The surface that the binder covered was the exposed edge of a β-sheet, with a helix on one side and a short loop at one end. It belonged to a Y1_Tnp domain-containing transposase from Geobacteraceae, and the binder was a 68-residue minibinder. All structures and binding effects here were predicted by computation, not measured in a laboratory.

The target sequence was: MPRQPRLDIPDVLHHVIVRGIERRDIFAEDADKERFVASLSALLTKSATKCYAWALMSNHLHLLLMPTRVSLAETMRRLLTGYAVYFNRKYQRCGHLFQNRYKSILCGQP

The starting binder was: QEELEIDLEPRRAEADSNVDPYDALAMVMEFAKEAMSEGEDEAVVGAFYEDENGEPWMLRATVRRKRQ

The binder's second strand paired with that edge, its Val44, Gly46 and Phe48 making backbone hydrogen bonds to target Leu56, Trp54 and Tyr52. Its first helix and the following loop reached target His62, Met57 and Ser58, while its third strand faced the target's helix. Each variant was built on the best design so far, the incumbent, and compared with it.

The first variant changed Glu5 to Thr, Ala13 to Met and Phe48 to Leu. It was predicted to perform far worse than the incumbent. No reliable pose emerged. Of these positions only Phe48 had held steady contacts, resting against target Leu44, Cys51 and Trp54, so losing its ring was a plausible contributor.

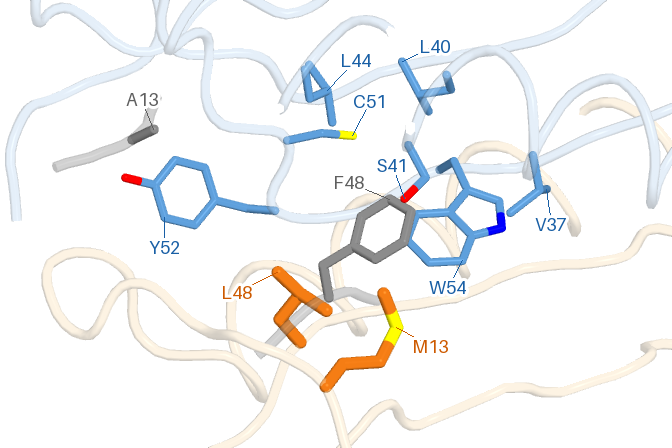
Phe48 to Leu and Ala13 to Met, with old side chains gray, new ones orange, and target residues, including Leu44, Cys51 and Trp54, blue. Each close-up shows one of several predicted models, with close polar atoms joined by dashes; the description keeps to bonds found in a majority of the models.

With Glu5 to Arg and Ala24 to Asp, predicted binding went down. Neither position, in the first strand and first helix respectively, touched the target steadily before or after. The binder shifted, drawing its Phe31 toward target Leu63 and Leu64 and losing contacts with target Tyr52 and Ala53, but the contacts did not reveal why.

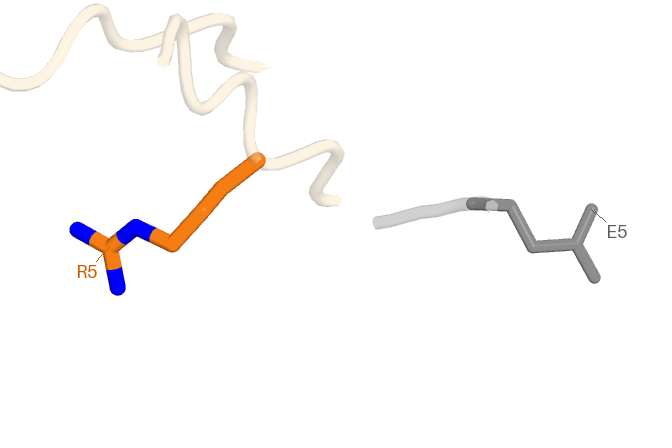
Glu5 to Arg, with the old binder laid onto the new pose and no target residue near enough to draw.

For Val45 to Leu with Phe48 to Leu, the modelled interface was worse than the incumbent's. Binder Leu45 still met target Ala55. In a shifted pose, Leu48 kept the backbone bond to target Tyr52 and leaned on that residue, but no longer reached Leu44, Cys51 or Trp54. Leucine seemed a poor substitute for a broad, flat ring.

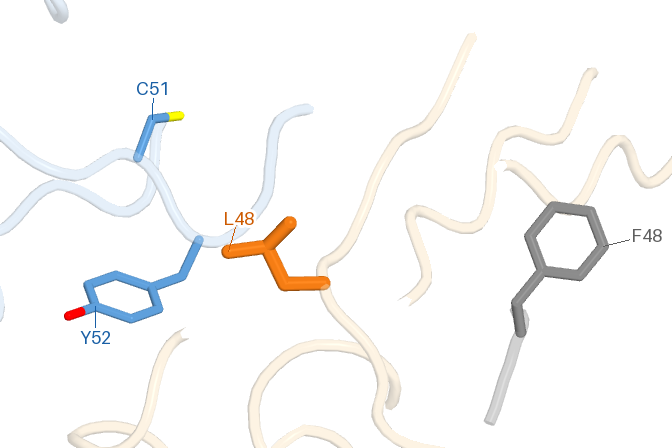
Phe48 to Leu beside target Cys51 and Tyr52, with the old binder laid onto the new pose.

The variant with Glu14 to Ile and Val45 to Ile won on predicted affinity and became the incumbent. Loop position 14 had no steady contact either way, and position 45 stayed on target Ala55. Isoleucine keeps valine's strand-favoring β-branch and adds a carbon, which may have helped, though the two replacements were not separated.

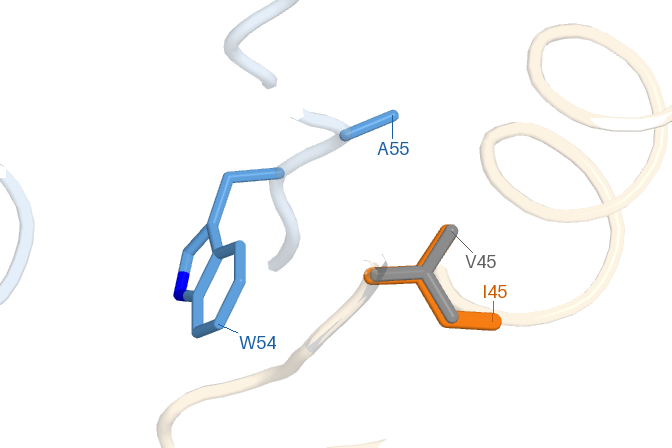
Val45 to Ile beside target Trp54 and Ala55.

Ala24 to Ile, Phe31 to Val and Phe48 to Val together seemed to diminish computed affinity greatly. The binder could not be placed with confidence. In the incumbent, Ala24 touched target Tyr52, Phe31 lay against target His15 and His62, and Phe48 filled a pocket between the target's helix and sheet. Shrinking both rings probably removed too much packing.

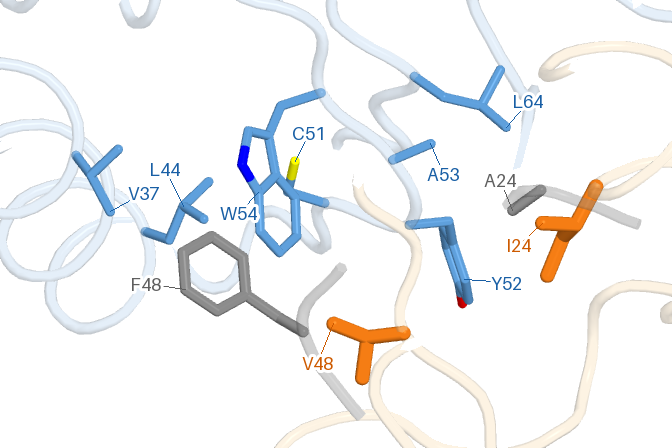
Phe48 to Val and Ala24 to Ile, with target residues including Leu44, Tyr52 and Trp54.

A variant carrying Leu25 to Ser, Phe48 to Leu and Leu59 to Thr performed far worse in the predictions. It had no dependable pose. Binder Leu25 and Leu59 had only grazed target Ala53 and Trp54, respectively. Making them polar might have loosened the binder's own fold, on top of the lost ring at position 48.

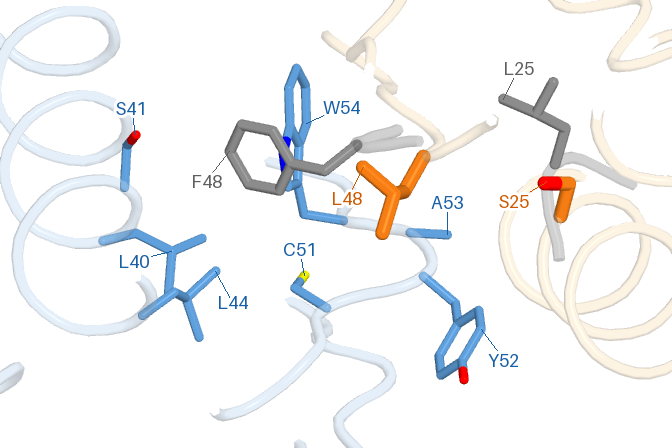
Phe48 to Leu and Leu25 to Ser, with target residues including Leu44, Ala53 and Trp54.

On changing Glu40 to Phe and Arg60 to Met, expected binding fell sharply. Binder Glu40, in a loop, had hydrogen-bonded to the side chain and backbone of target Ser58. Phenylalanine lay against target Met57, Asn59 and His60 but could not supply those bonds. Binder Met60 stayed on target Trp54 without arginine's salt bridge to Asp30, and the pose moved. Neither replacement could be blamed alone.

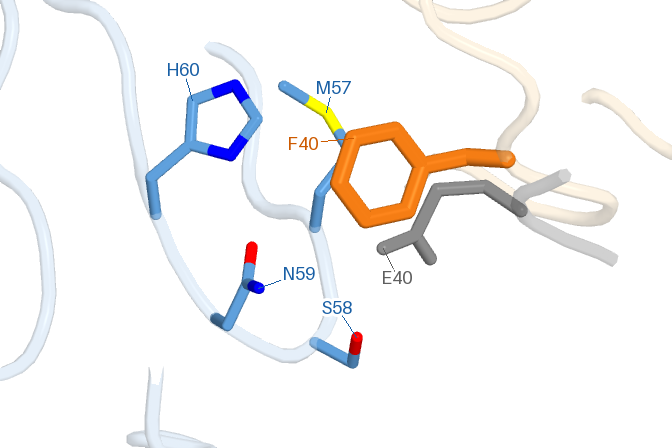
Glu40 to Phe beside target Met57, Ser58, Asn59 and His60.

The interface computed for Glu40 to Asp with Leu59 to Phe was far worse than the incumbent's. Aspartate kept the charge, the contact with target Met57 and a bond to Ser58, but missed that serine's backbone, perhaps because it is one carbon shorter. Position 59 only brushed target Trp54 either way, although a bulkier residue there might have strained the binder.

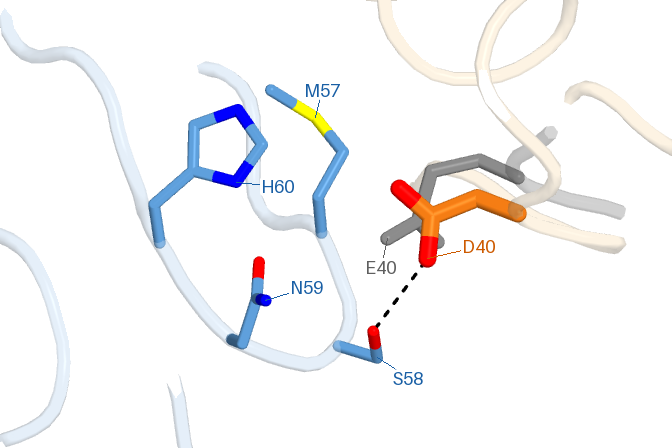
Glu40 to Asp near target Met57 and Ser58.

Ile45 to Tyr with Ala47 to Arg lost heavily on predicted affinity. No trustworthy pose was found. Both positions lay in the pairing strand, where they had sat against target Ala55 and Ala53. Such close packing on small residues probably left little room for a large ring and a long, charged chain.

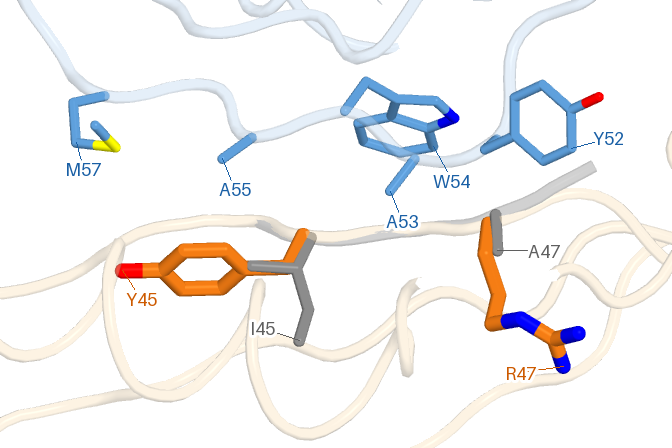
Ala47 to Arg and Ile45 to Tyr, with target residues including Ala53 and Ala55.

Val44 to Tyr, Ile45 to Ser and Ala47 to Ile appeared to cut modelled affinity severely. Binder Tyr44 added packing against target Leu56, Ile47 added target Tyr52, and Ser45 remained at target Ala55. Yet the binder moved, its Val28 leaving target Trp54 and Leu64 and its Glu40 losing the backbone of target Ser58. New local contacts apparently did not repay the wider disruption.

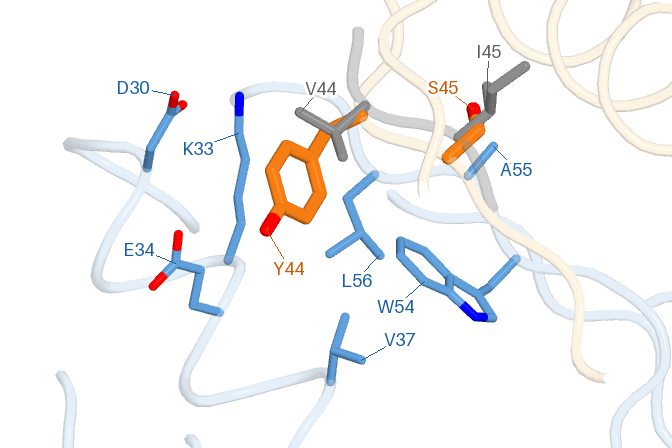
Val44 to Tyr and Ile45 to Ser near target Lys33, Trp54, Ala55 and Leu56.

The variant with Asp16 to Phe and Phe48 to Met was predicted to do worse than the incumbent. As the pose shifted, loop position 16 traded a salt bridge with target Lys50 for contacts with target Leu13 and Cys107 through Gln109. Binder Met48 kept its backbone bond but, of the pocket residues, met only target Trp54. A flexible chain seemingly could not fill the ring's space.

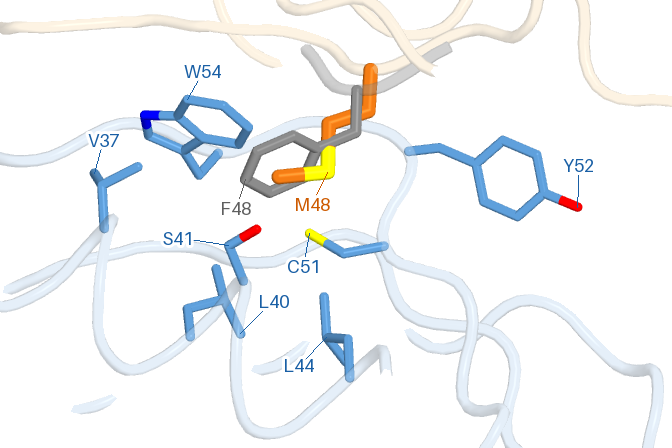
Phe48 to Met among target residues including Leu40, Leu44, Cys51 and Trp54.

With Ala13 to Ser, Met27 to Glu and Val28 to Ala, predicted binding went up, and all three were carried forward. Binder Ser13 lightly touched target Ser41, Glu27 kept methionine's contact with target Leu64, and Ala28 only skimmed the sheet where valine had pressed. Binder Arg11 gained a salt bridge to target Glu34, and Ile14 reached target Ser41 and Ala42, although some contacts went, including Phe48's backbone bond to target Tyr52. A slimmer helix face may have let the binder settle differently, but no replacement was isolated.

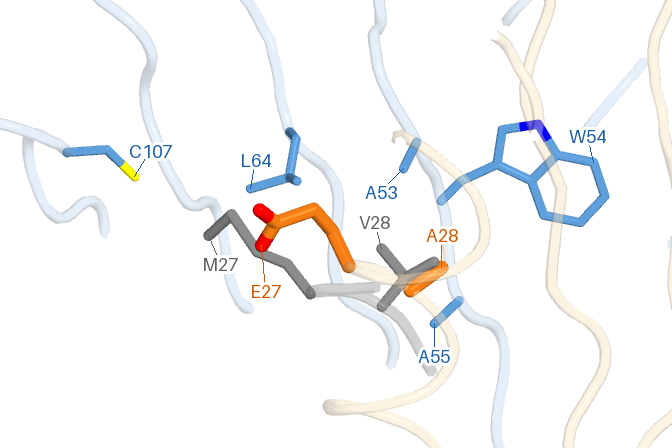
Val28 to Ala and Met27 to Glu near target Ala53, Trp54, Ala55 and Leu64.

For Lys33 to Val with Met58 to Glu, the predicted interface was much poorer than the incumbent's. Binder position 33, in the helix, had no steady contact in either form. Met58, in the third strand, had rested on target Val37, whereas glutamate hardly reached Val37 or Trp54. A charge probably suited this greasy patch badly. The pose also shifted, breaking the salt bridge from binder Arg11.

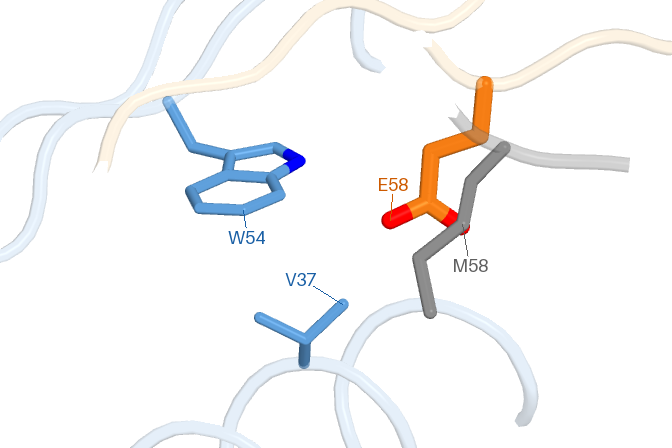
Met58 to Glu beside target Val37 and Trp54.

Ala43 to Ile, Ile45 to Val and Arg60 to Lys lost by a wide margin on computed affinity. Positions 43 and 45 still touched target Met57 and Ala55. Binder Lys60 paired with target Glu34 instead of Asp30 and gave up arginine's packing on Trp54. Uncovering that ring may have mattered, as may undoing the isoleucine at 45.

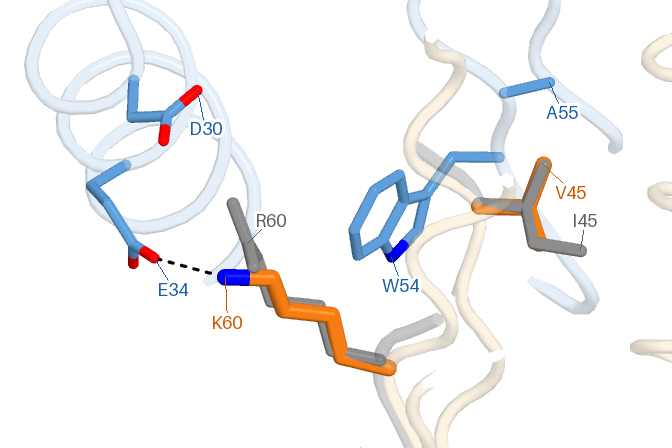
Arg60 to Lys and Ile45 to Val, with target Asp30, Glu34, Trp54 and Ala55.

Ser13 to Gln with Glu40 to His seemed to weaken predicted affinity. Binder His40 hydrogen-bonded to target Ser58 and Asn59 but, like phenylalanine and aspartate, missed the Ser58 backbone. Gln13 lost serine's light touch on target Ser41, and in the shifted pose binder Ile14 and Ala15 lost contacts with the target's helix. Either loop could have been responsible.

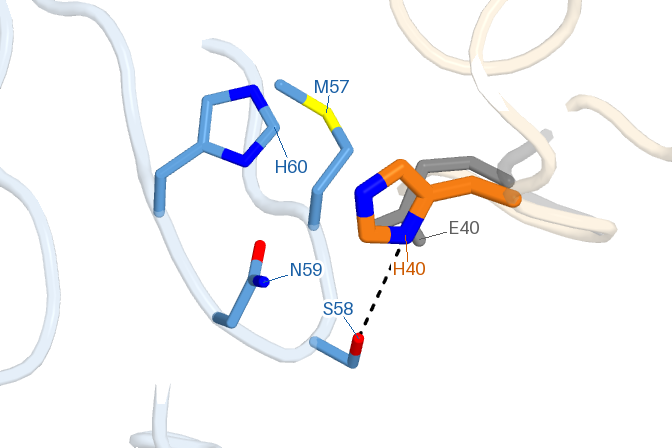
Glu40 to His beside target Met57, Ser58, Asn59 and His60.

The variant with Glu30 to Lys and Arg60 to Val was computed to perform better, and it became the incumbent. Binder position 30, in the helix, made no steady contact before or after. Val60 stayed on target Trp54 without the salt bridge to target Asp30, so that bridge was evidently dispensable. A compact, strand-favoring residue may have suited the spot, though an indirect contribution from Lys30 remained possible.

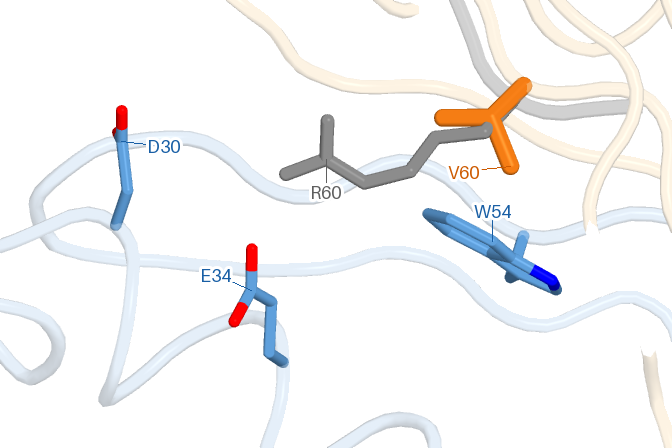
Arg60 to Val near target Asp30, Glu34 and Trp54.

On changing Gln1 to His, Asp23 to Glu and Ala47 to Thr, expected binding dropped. Position 1 had no steady contact, and position 23 lost a faint one with target Tyr52. Where alanine had grazed target Tyr52 and Trp54, Thr47 hydrogen-bonded to the Tyr52 backbone. Meanwhile binder Asp16 lost its salt bridge to target Lys50, and Phe48 lost target Leu40.

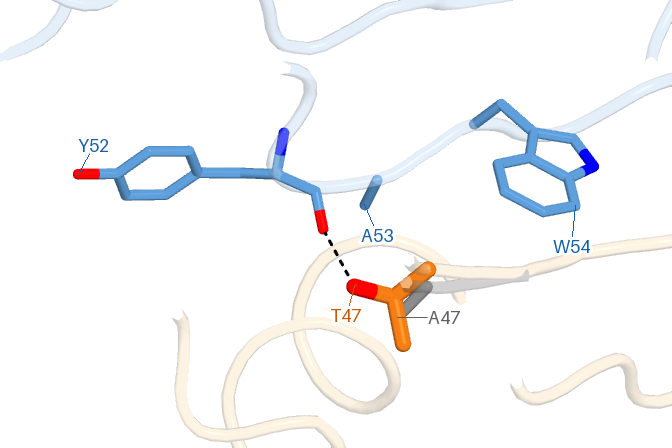
Ala47 to Thr beside target Tyr52, Ala53 and Trp54.

With just Gln1 to His and Ala47 to Thr, the modelled interface was also worse than the incumbent's. The same hydrogen bond formed and the contacts with target Lys50 and Leu40 again vanished, so the decline did not require Glu23. Since His1 made no steady contact, threonine was the likelier cause, its new bond perhaps costing more than it returned.

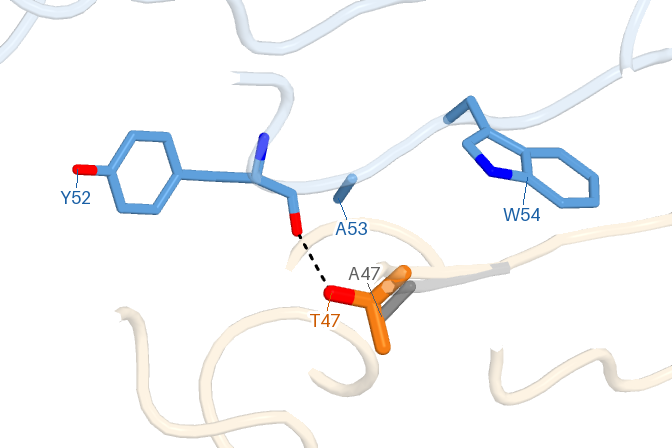
Ala47 to Thr in this variant, with target Tyr52, Ala53 and Trp54.

The best design overall carried Ala13 to Ser, Glu14 to Ile, Met27 to Glu, Val28 to Ala, Glu30 to Lys, Val45 to Ile and Arg60 to Val. It was predicted to bind far better than the starting binder, with a confidently modelled interface.

Its sequence was: QEELEIDLEPRRSIADSNVDPYDALAEAMKFAKEAMSEGEDEAVIGAFYEDENGEPWMLVATVRRKRQ

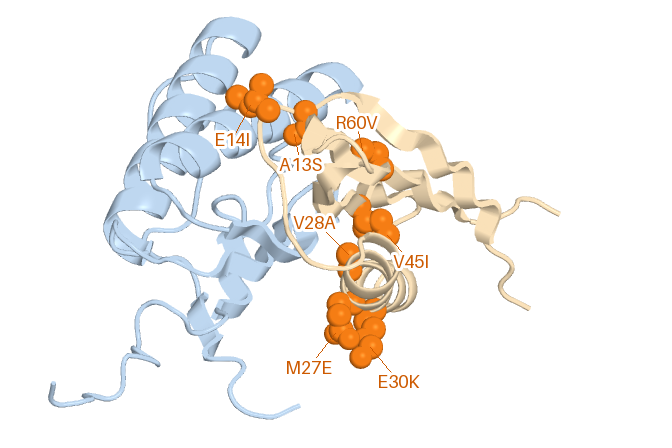
The whole final complex, with the target pale blue, the binder pale orange and side chains that differ from the start as orange spheres.

The predictions favored a binder strand paired with the target's sheet edge through Val44 and Gly46, with isoleucine at 45 over target Ala55, alanine at 47, and phenylalanine at 48 in the pocket lined by target Leu40, Leu44, Cys51 and Trp54. They favored glutamate at binder position 40, able to reach the backbone of target Ser58, and nonpolar side chains at 58 and 60 over target Val37 and Trp54. The preferred binder helix kept Phe31 and had a small residue at 28, while binder Arg11, Asp16 and Glu42 met opposite charges around the rim. Though replacements always came in groups, the predictions argued against removing the ring at 48, crowding the pairing strand, putting a charge at 58, or accepting a new contact at the expense of established ones.